# A minibinder for a DUF2442 domain protein

A proline near the start of one of the target's helices lay beneath a cluster of binder side chains, in the middle of a largely nonpolar patch. The target was a DUF2442 domain-containing protein from Devosiaceae, possibly a single domain of it, and the binder had 78 residues. All structures and outcomes here are predictions from a model, plausible but never checked by experiment.

Target: MLHVAGLVRPAHRLSSVVPLAGRVVKIVWSDGRESQADLMPLLANHRSYVSLRKDDRLFRSARVSADGGALEWSDGSRVAVSAMLKLPQTYMDAIELRAIMDELRLSVEGLSALLGLSKRVIADYRSGVPIPKPLALAMRYLQERGSI

Starting binder: SEEAKEEFFQLYRIMFLVFMAKVKEGDISLVEMALYVRHVKQGYEEFLRRNGNDEDDELAKEFKKMLEKMQAILRANQ

Predicted complex (target, then binder):
Amino acid sequence: MLHVAGLVRPAHRLSSVVPLAGRVVKIVWSDGRESQADLMPLLANHRSYVSLRKDDRLFRSARVSADGGALEWSDGSRVAVSAMLKLPQTYMDAIELRAIMDELRLSVEGLSALLGLSKRVIADYRSGVPIPKPLALAMRYLQERGSI
Amino acid sequence: SEEAKEEFFQLYRIMFLVFMAKVKEGDISLVEMALYVRHVKQGYEEFLRRNGNDEDDELAKEFKKMLEKMQAILRANQ
């Protein structure tokens, strides 16, 4: 059993999916949170997904599996939530940014020196200015290392 | 502004450096490599759009070199 993961992870069960442009989906988790996922990196590296990459109508048939654990398409293709979660999340809000900085004991000044971004820009992101994907990925990398 | 242009570039340089570190550490799958390449490519296209599509700009050329290096690494591992 993913001990506590299932208890903490209503977010790991999908409630709904809406196909967007390209191979992006908007997903709603069982706890009501929304996110978007660009599935192309996942689809591009597996032969079993050739039809999903090339057939827009097929891609738009996406639905959530009965147990909420996968996306399914009309040709029987399936992408498990566990596979989607193996990619680092490119979305990050200011609450999470501040939490990661606290976890790593990084000040605004410290992160500025580490990443070569101005203190002003970092303070803006901490205040709620939308966080760009490069910063989100860098922070997840630093978090994975557990230290600077 | 020139400051905004440099800050945008620095963000993608950070993404490039994280990619290179993860490759060196052996801590990156092909799918994750493709994610990084896709985002840096999108960043390069946006950088050009924001800066008059000036491909002769020195930061634009540096950005393109980073993208090409990442693409070569992805191809070598496929």
């Amino acid at each position: 059993m993913l001990h506590v993961a299932g208890l903490v992870r209503p977010a790991h069960r999908l409630s709904s999916v809406v196909p967007l442009a390209g191979r992006v989906v908007k997903i709603v988790w069982s706890d009501g949170r929304e996110s978007q996922a660009d599935l192309m990196p996942l689809l591009a590296n597996h032969r079993s997904y050739v039809s999903l990459r090339k057939d827009d109508r097929l891609f738009r048939s996406a639905r959530v599996s009965a147990d909420g654990g996968a996306l399914e398409w009309s040709d029987g293709s399936r992408v498990a939530v566990s596979a989607m979660l193996k990619l680092p999340q490119t979305y990050m809000d200011a609450i999470e940014l501040r939490a990661i900085m606290d976890e790593l004991r990084l000040s605004v000044e410290g992160l500025s020196a580490l990443l070569g971004l101005s203190k002003r820009v970092i303070a803006d992101y901490r205040s709620g200015v939308p966080i760009p994907k490069p910063l989100a990925l860098a922070m997840r990398y630093l978090q994975e290392r557990g230290s600077i | 502004s020139e400051e905004a242009k440099e800050e945008f570039f620095q963000l993608y340089r950070i993404m490039f450096l994280v990619f290179m570190a993860k490759v060196k550490e052996g801590d990156i799958s092909l799918v994750e490599m493709a994610l990084y390449v896709r985002h840096v490519k999108q960043g390069y296209e946006e950088f050009l759009r924001r800066n008059g599509n000036d491909e002769d700009d020195e930061l634009a050329k540096e950005f393109k070199k980073m993208l090409e290096k990442m693409q070569a690494i992805l191809r070598a591992n496929q």

Binder helix 1 ran from the target's L115 and L117, over that proline (P134), to Y141. Helix 2 lay against the target's P41, P88 and L137. Each variant was made from, and compared with, the current lead, initially the starting binder. Swaps and "positions" always refer to the binder.

## The faces of both helices

The swaps M to I at position 15, A to V at position 21 and V to M at position 31 reduced predicted binding and were dropped. I15 traded the target's K133 for A138, M31 traded N45 for K86, and V21 only grazed the surface. The binder's E25 also lost its hydrogen bond to the target's Y141, a possible cost that could not be assigned to any one swap.

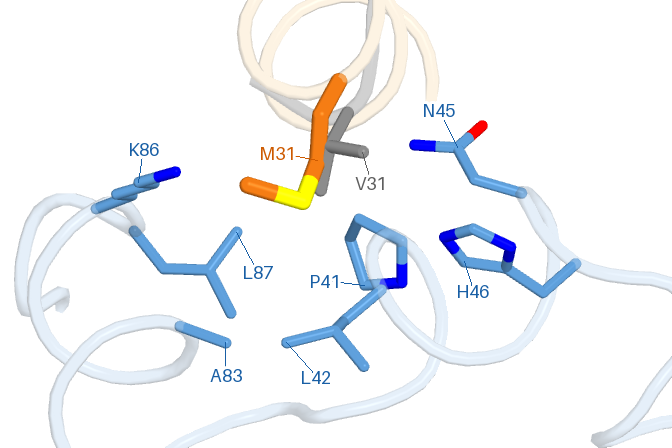
V to M at position 31 near the target's P41, L42, K86 and L87, with the old side chain gray, the new one orange and target residues blue. In every panel, a dashed line is a polar contact in that particular model; the discussion ignores those that don't recur across predictions.

With M to Q at position 15, E to Q at position 32 and L to A at position 35, predicted binding improved, and this variant became the current lead. Q15 stayed against the target's P134 and L137 but left K133. Q32 hydrogen-bonded to the target's K86 backbone, which an amide can do as a donor and a charged glutamate cannot. A35 kept the target's P41 and added P88, which the binder's Y36 now reached too. The smaller side chain may have let helix 2 settle closer.

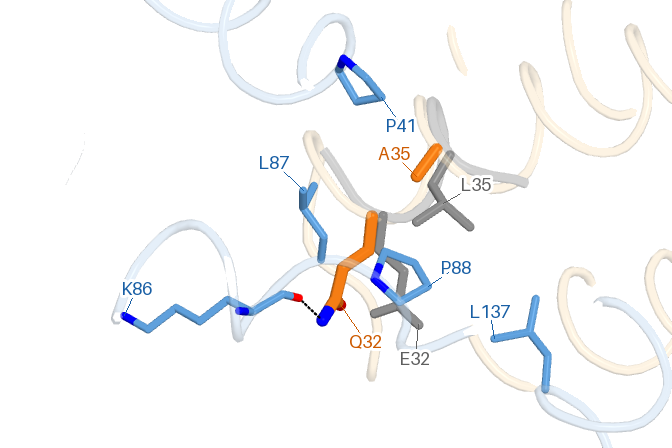
L to A at position 35 and E to Q at position 32, beside the target's P41, K86 and P88.

Combining Q to R at position 10, L to Y at position 11 and A to N at position 35 gave a large predicted loss, and the lead was kept. The model could not place this binder reliably, so its contacts were unknown. Previously Q10 had bonded to the target's L115 backbone, L11 had nestled among L117, P132 and P134, and A35 had rested on P41 and P88. Larger, more polar groups may have fitted these sites poorly.

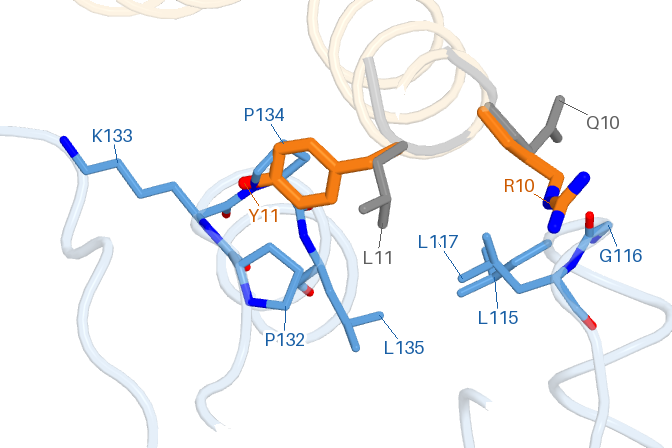
L to Y at position 11 and Q to R at position 10, overlaid on the earlier pose near the target's L115, L117 and P134.

A variant with E to D at position 7, L to M at position 11 and Q to L at position 42 ranked far lower and was discarded. D7 kept a hydrogen bond to the target's S118 and added one to its backbone, M11 extended to Y125, and L42 made no lasting contact. However, the binder's I14 came off the target's L117, and V18 came off A138, suggesting that helix 1 sat less well.

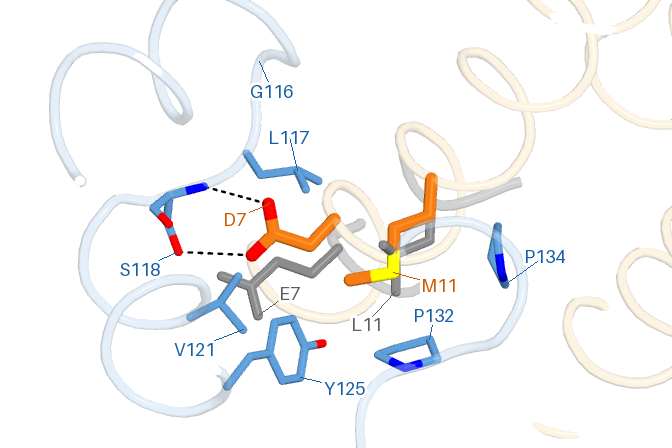
L to M at position 11 and E to D at position 7, near the target's L117, S118, Y125 and P134.

## The M40 patch and the surfaces at L115 and P88

R to F at position 38 was favored by the calculation and carried forward. The arginine had formed a salt bridge with the target's D38 while lying on M40 and P41. Phenylalanine gave up the bridge, kept M40 and P41, and added A44. The binder's H39 gained the target's P41 and K133, while V31 left P41 and N45. Covering this nonpolar patch was apparently worth more than an exposed charge pair.

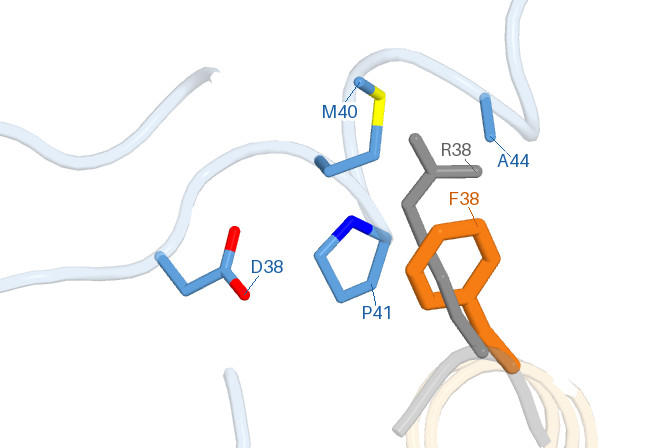
R to F at position 38, with the target's D38, M40, P41 and A44.

I to V at position 14 left predicted binding about unchanged, and the lead kept isoleucine. The shorter valine held the target's L115 but no longer reached L117, so that contact seemed dispensable on its own.

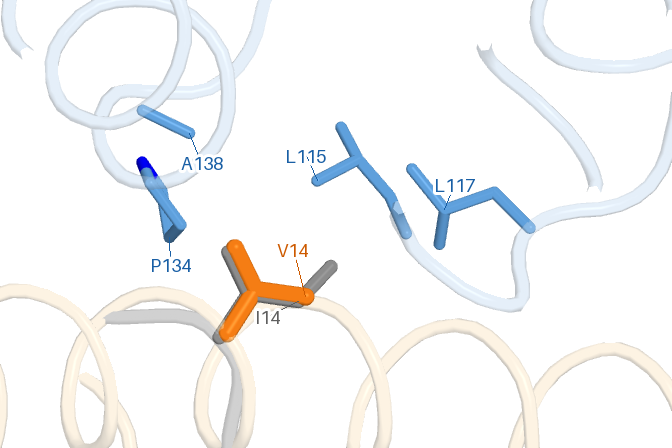
I to V at position 14, beside the target's L115 and L117.

Y to W at position 36 was predicted to be tolerated, without displacing the lead. Both rings lay on the target's P88 and L137, so the larger one found no new partner.

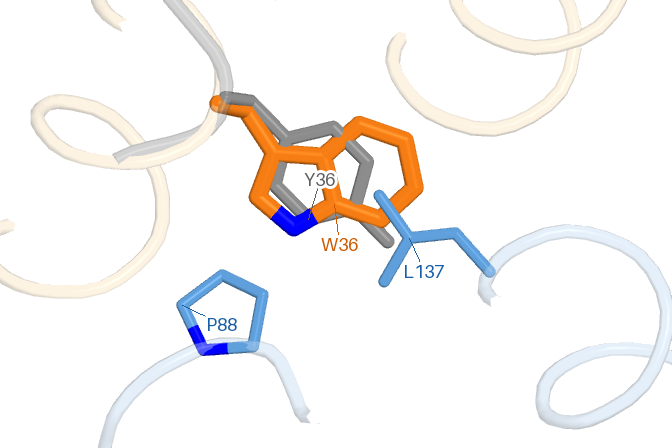
Y to W at position 36, against the target's P88 and L137.

Making L to V at position 30, V to E at position 31 and Y to W at position 36 together gave a similar ranking, and the lead stood. Position 30 had no sustained target contact either way. V31 had only brushed the target's L87, so little was lost when E31 found no partner. W36 again covered the target's P88 and L137.

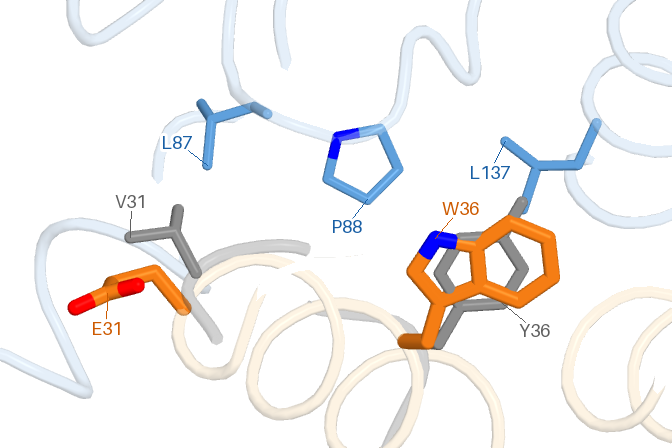
Y to W at position 36 and V to E at position 31, near the target's L87, P88 and L137.

## The L117 hollow and the middle of helix 2

The set Q to E at position 10, L to N at position 11 and A to S at position 34 was strongly disfavored by the calculation and set aside. E10 lost the hydrogen bond to the target's L115 backbone, consistent with removing the amide donor. N11 kept the target's P132 and P134 but lost L117, placing a polar group in a greasy hollow. A new hydrogen bond from S34 to the target's N45 evidently did not compensate.

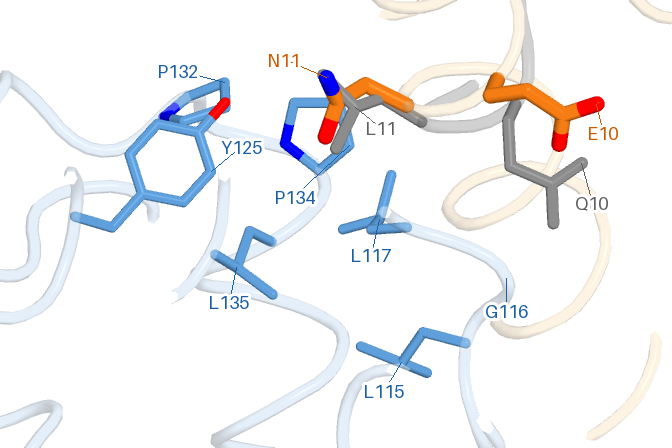
L to N at position 11 and Q to E at position 10, near the target's L115, L117, P132 and P134.

For L to F at position 11, A to M at position 34 and Q to N at position 42, predicted binding fell sharply, leaving the lead in place. No dependable binding pose emerged. A34 and Q42 had only skimmed the target, whereas L11 had been well packed. That made the ring at position 11 a suspect, although methionine could also have crowded position 34.

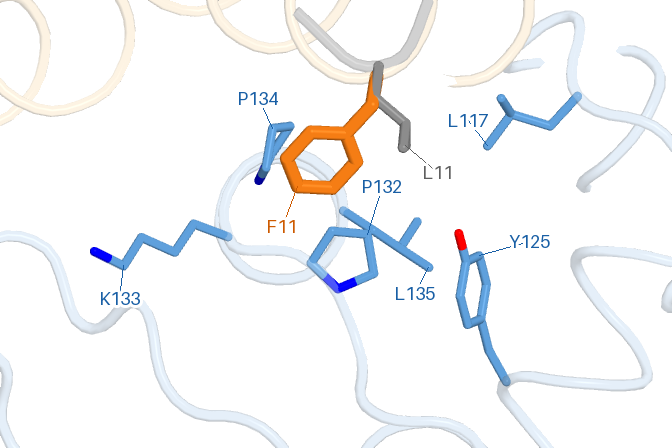
L to F at position 11, superimposed on the earlier pose among the target's L117, P132 and P134.

A to F at position 35 was predicted to be very damaging and was not kept. Alanine had sat on the target's P41 and P88. The ring left P41 and spread over L87, P88, T90 and L137, while the binder's Q32 and Y36 lost their packing on P88. Despite its wider reach, it probably wedged helix 2 out of place.

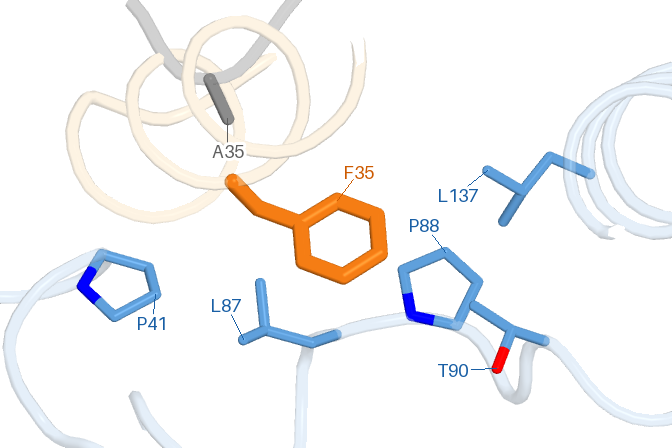
A to F at position 35, among the target's P41, L87, P88, T90 and L137.

H to I at position 39 brought a predicted loss, so histidine stayed. It had touched the target's P41 and K133, but isoleucine touched only K133. Branching close to the backbone may have given the wrong shape to reach P41.

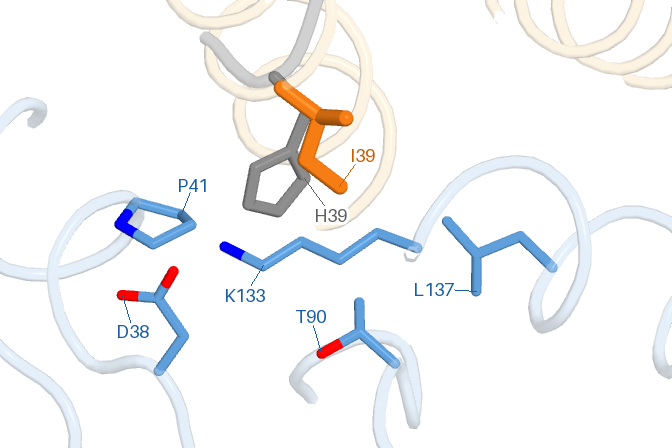
H to I at position 39, near the target's P41 and K133.

## The loop by E144 and the P41–P88 surface

With D to N at position 27, predicted binding was essentially unchanged, and the swap was not adopted. The aspartate had sat near the target's like-charged E144, and asparagine hydrogen-bonded to it instead. The contacts did not explain why this brought no gain.

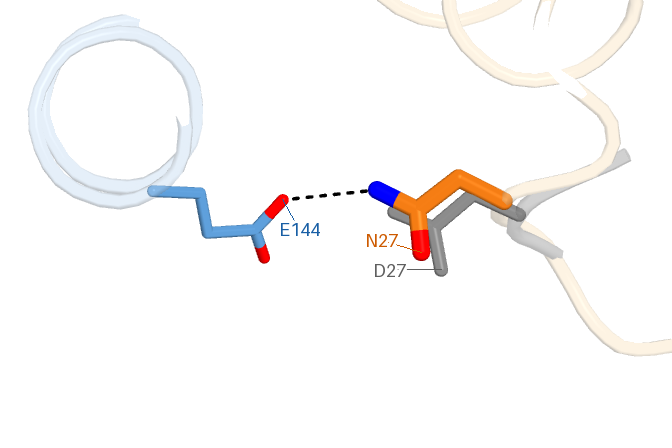
D to N at position 27, next to the target's E144.

The combination of V to E at position 31, Y to W at position 36 and H to L at position 39 ranked higher and became the current lead. L39 kept the target's P41 and exchanged K133 for P88, pairing an aliphatic side chain with proline rings. W36 stayed on the target's P88 and L137. E31 now hydrogen-bonded to the target's H46, and the backbone of the binder's A34 bonded to N45. The swaps at 31 and 36 had been neutral in an earlier variant, which pointed to L39, though it may have needed them.

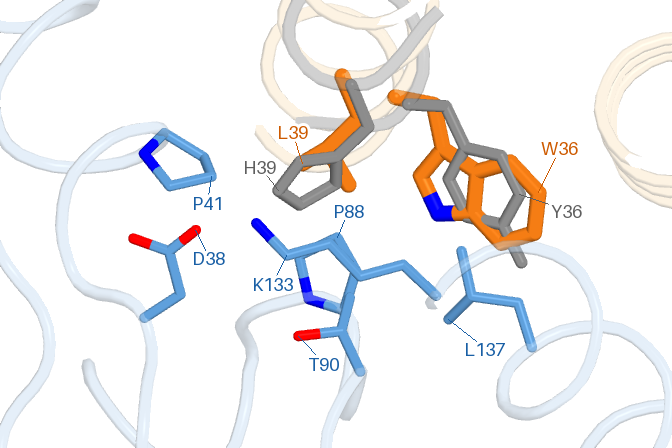
H to L at position 39 and Y to W at position 36, near the target's P41, P88, K133 and L137.

## The R120 and Y141 ends and the surfaces between

E to D at position 3, L to F at position 11 and W to R at position 36 greatly reduced predicted binding and were abandoned. The shorter D3 lost a salt bridge to the target's R120, and R36 scarcely met P88 and L137. F11 added the target's Y125 and L135, but the binder's Q10 and I14 came off L117, and Q10 lost its bond to the L115 backbone. The ring may have lifted this part of helix 1.

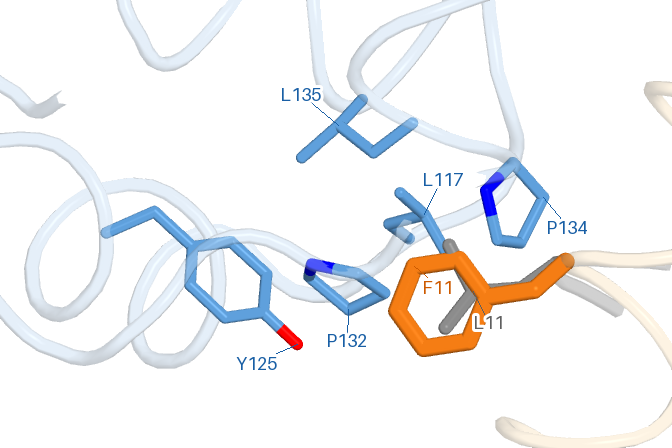
L to F at position 11, with the target's L117, Y125, P132, P134 and L135.

Swapping E to Q at position 25, D to Y at position 27 and L to F at position 39 produced a large predicted loss, so the lead remained. Q25 kept its hydrogen bond to the target's Y141 but, being uncharged, lost a salt bridge with R145. Y27 found no stable partner. F39 moved from the target's P41 and P88 to T90 and K133, giving up P41 as isoleucine had.

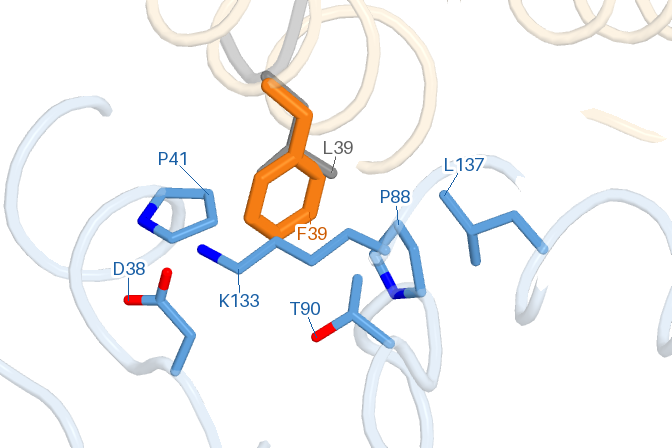
L to F at position 39, near the target's P41, P88, T90 and K133.

I to L at position 14 ranked about level with the lead and was not taken up. Leucine kept the target's L115 and traded L117 for A138. As with valine, a different aliphatic shape seemed to serve equally well.

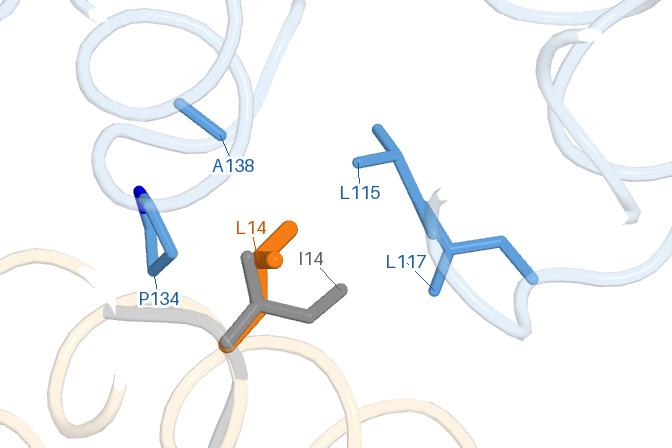
I to L at position 14, beside the target's L115, L117 and A138.

The calculation heavily disfavored Y to F at position 12, F to A at position 38 and Q to R at position 42, and none was retained. The binder's placement was too uncertain to read contacts. Y12 had rested on the target's P134, and Q42 had been marginal. Removing the ring that covered the target's M40, P41 and A44 was a plausible cause, but it was not tested alone.

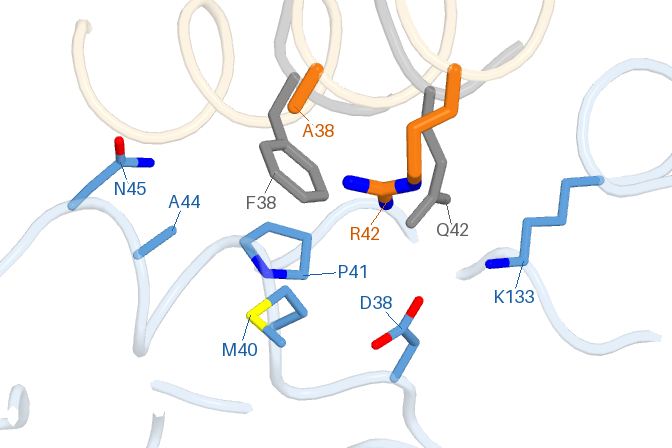
F to A at position 38 and Q to R at position 42, near the target's D38, M40, P41 and A44.

With E to P at position 7, Y to L at position 12 and K to R at position 22, the variant ranked far lower and the lead held. P7 lost a salt bridge to the target's R120, L12 still touched P134, and R22 kept the bridge to E144 but left Y141. The binder's Q10 and I14 again slipped off the target's L117, and the bond to the L115 backbone broke. Proline lacks a backbone NH and may have distorted helix 1.

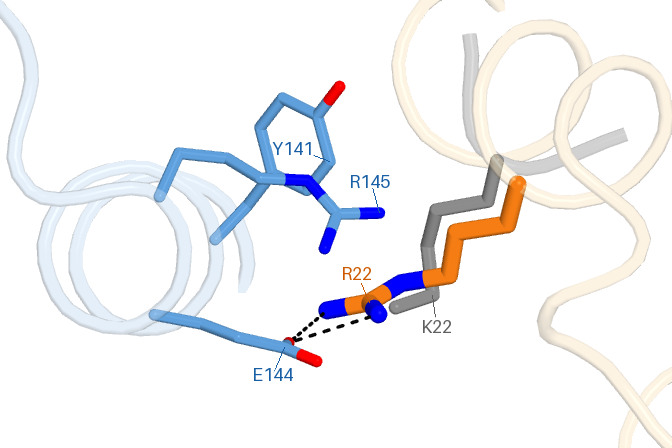
K to R at position 22, beside the target's Y141, E144 and R145.

## The whole interface

The best design carried Q15, E31, Q32, A35, W36, F38 and L39. Its predicted binding was greatly improved over the start, and its interface was modelled with confidence.

Final binder: SEEAKEEFFQLYRIQFLVFMAKVKEGDISLEQMAAWVFLVKQGYEEFLRRNGNDEDDELAKEFKKMLEKMQAILRANQ

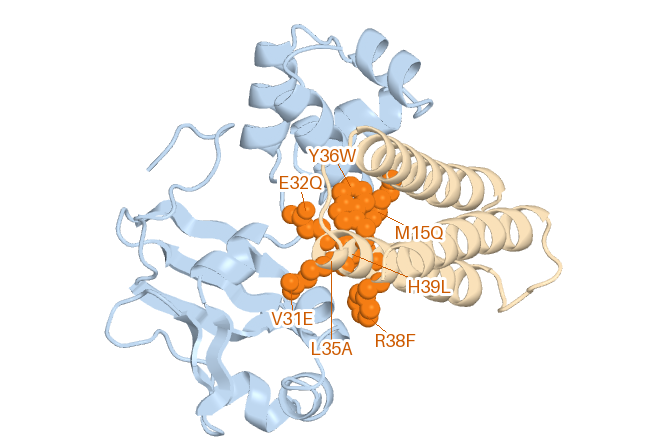
The final complex, with the target pale blue, the binder pale orange and side chains that differ from the start as orange spheres.

On helix 1, the predictions favored leucine at position 11, among the target's L117, P132 and P134. Every variant replacing it ranked far lower, though each carried other swaps too. Position 14 accepted isoleucine, valine or leucine. The best design also kept Q10 bonded to the target's L115 backbone, Y12 and Q15 on P134, and V18 on A138 and Y141. Complementary charges flanked this strip, with the binder's E3 and E7 at the target's R120, K22 at E144, and E25 at R145.

On helix 2, the predictions favored nonpolar cover for the target's P41 and P88: a small residue at position 35, tyrosine or tryptophan at 36, phenylalanine at 38 and leucine at 39. The binder's E31 and Q32 added hydrogen bonds at the edge, though their separate value was not established.

The clearest swaps to avoid, each disfavored on its own, were phenylalanine at position 35 and isoleucine at 39. Variants with proline at 7, arginine at 36, alanine at 38 or phenylalanine at 39 also ranked far lower, with the cause less certain. Overall, the calculation seemed to prefer side chains that let both helices stay seated over larger ones that reached further.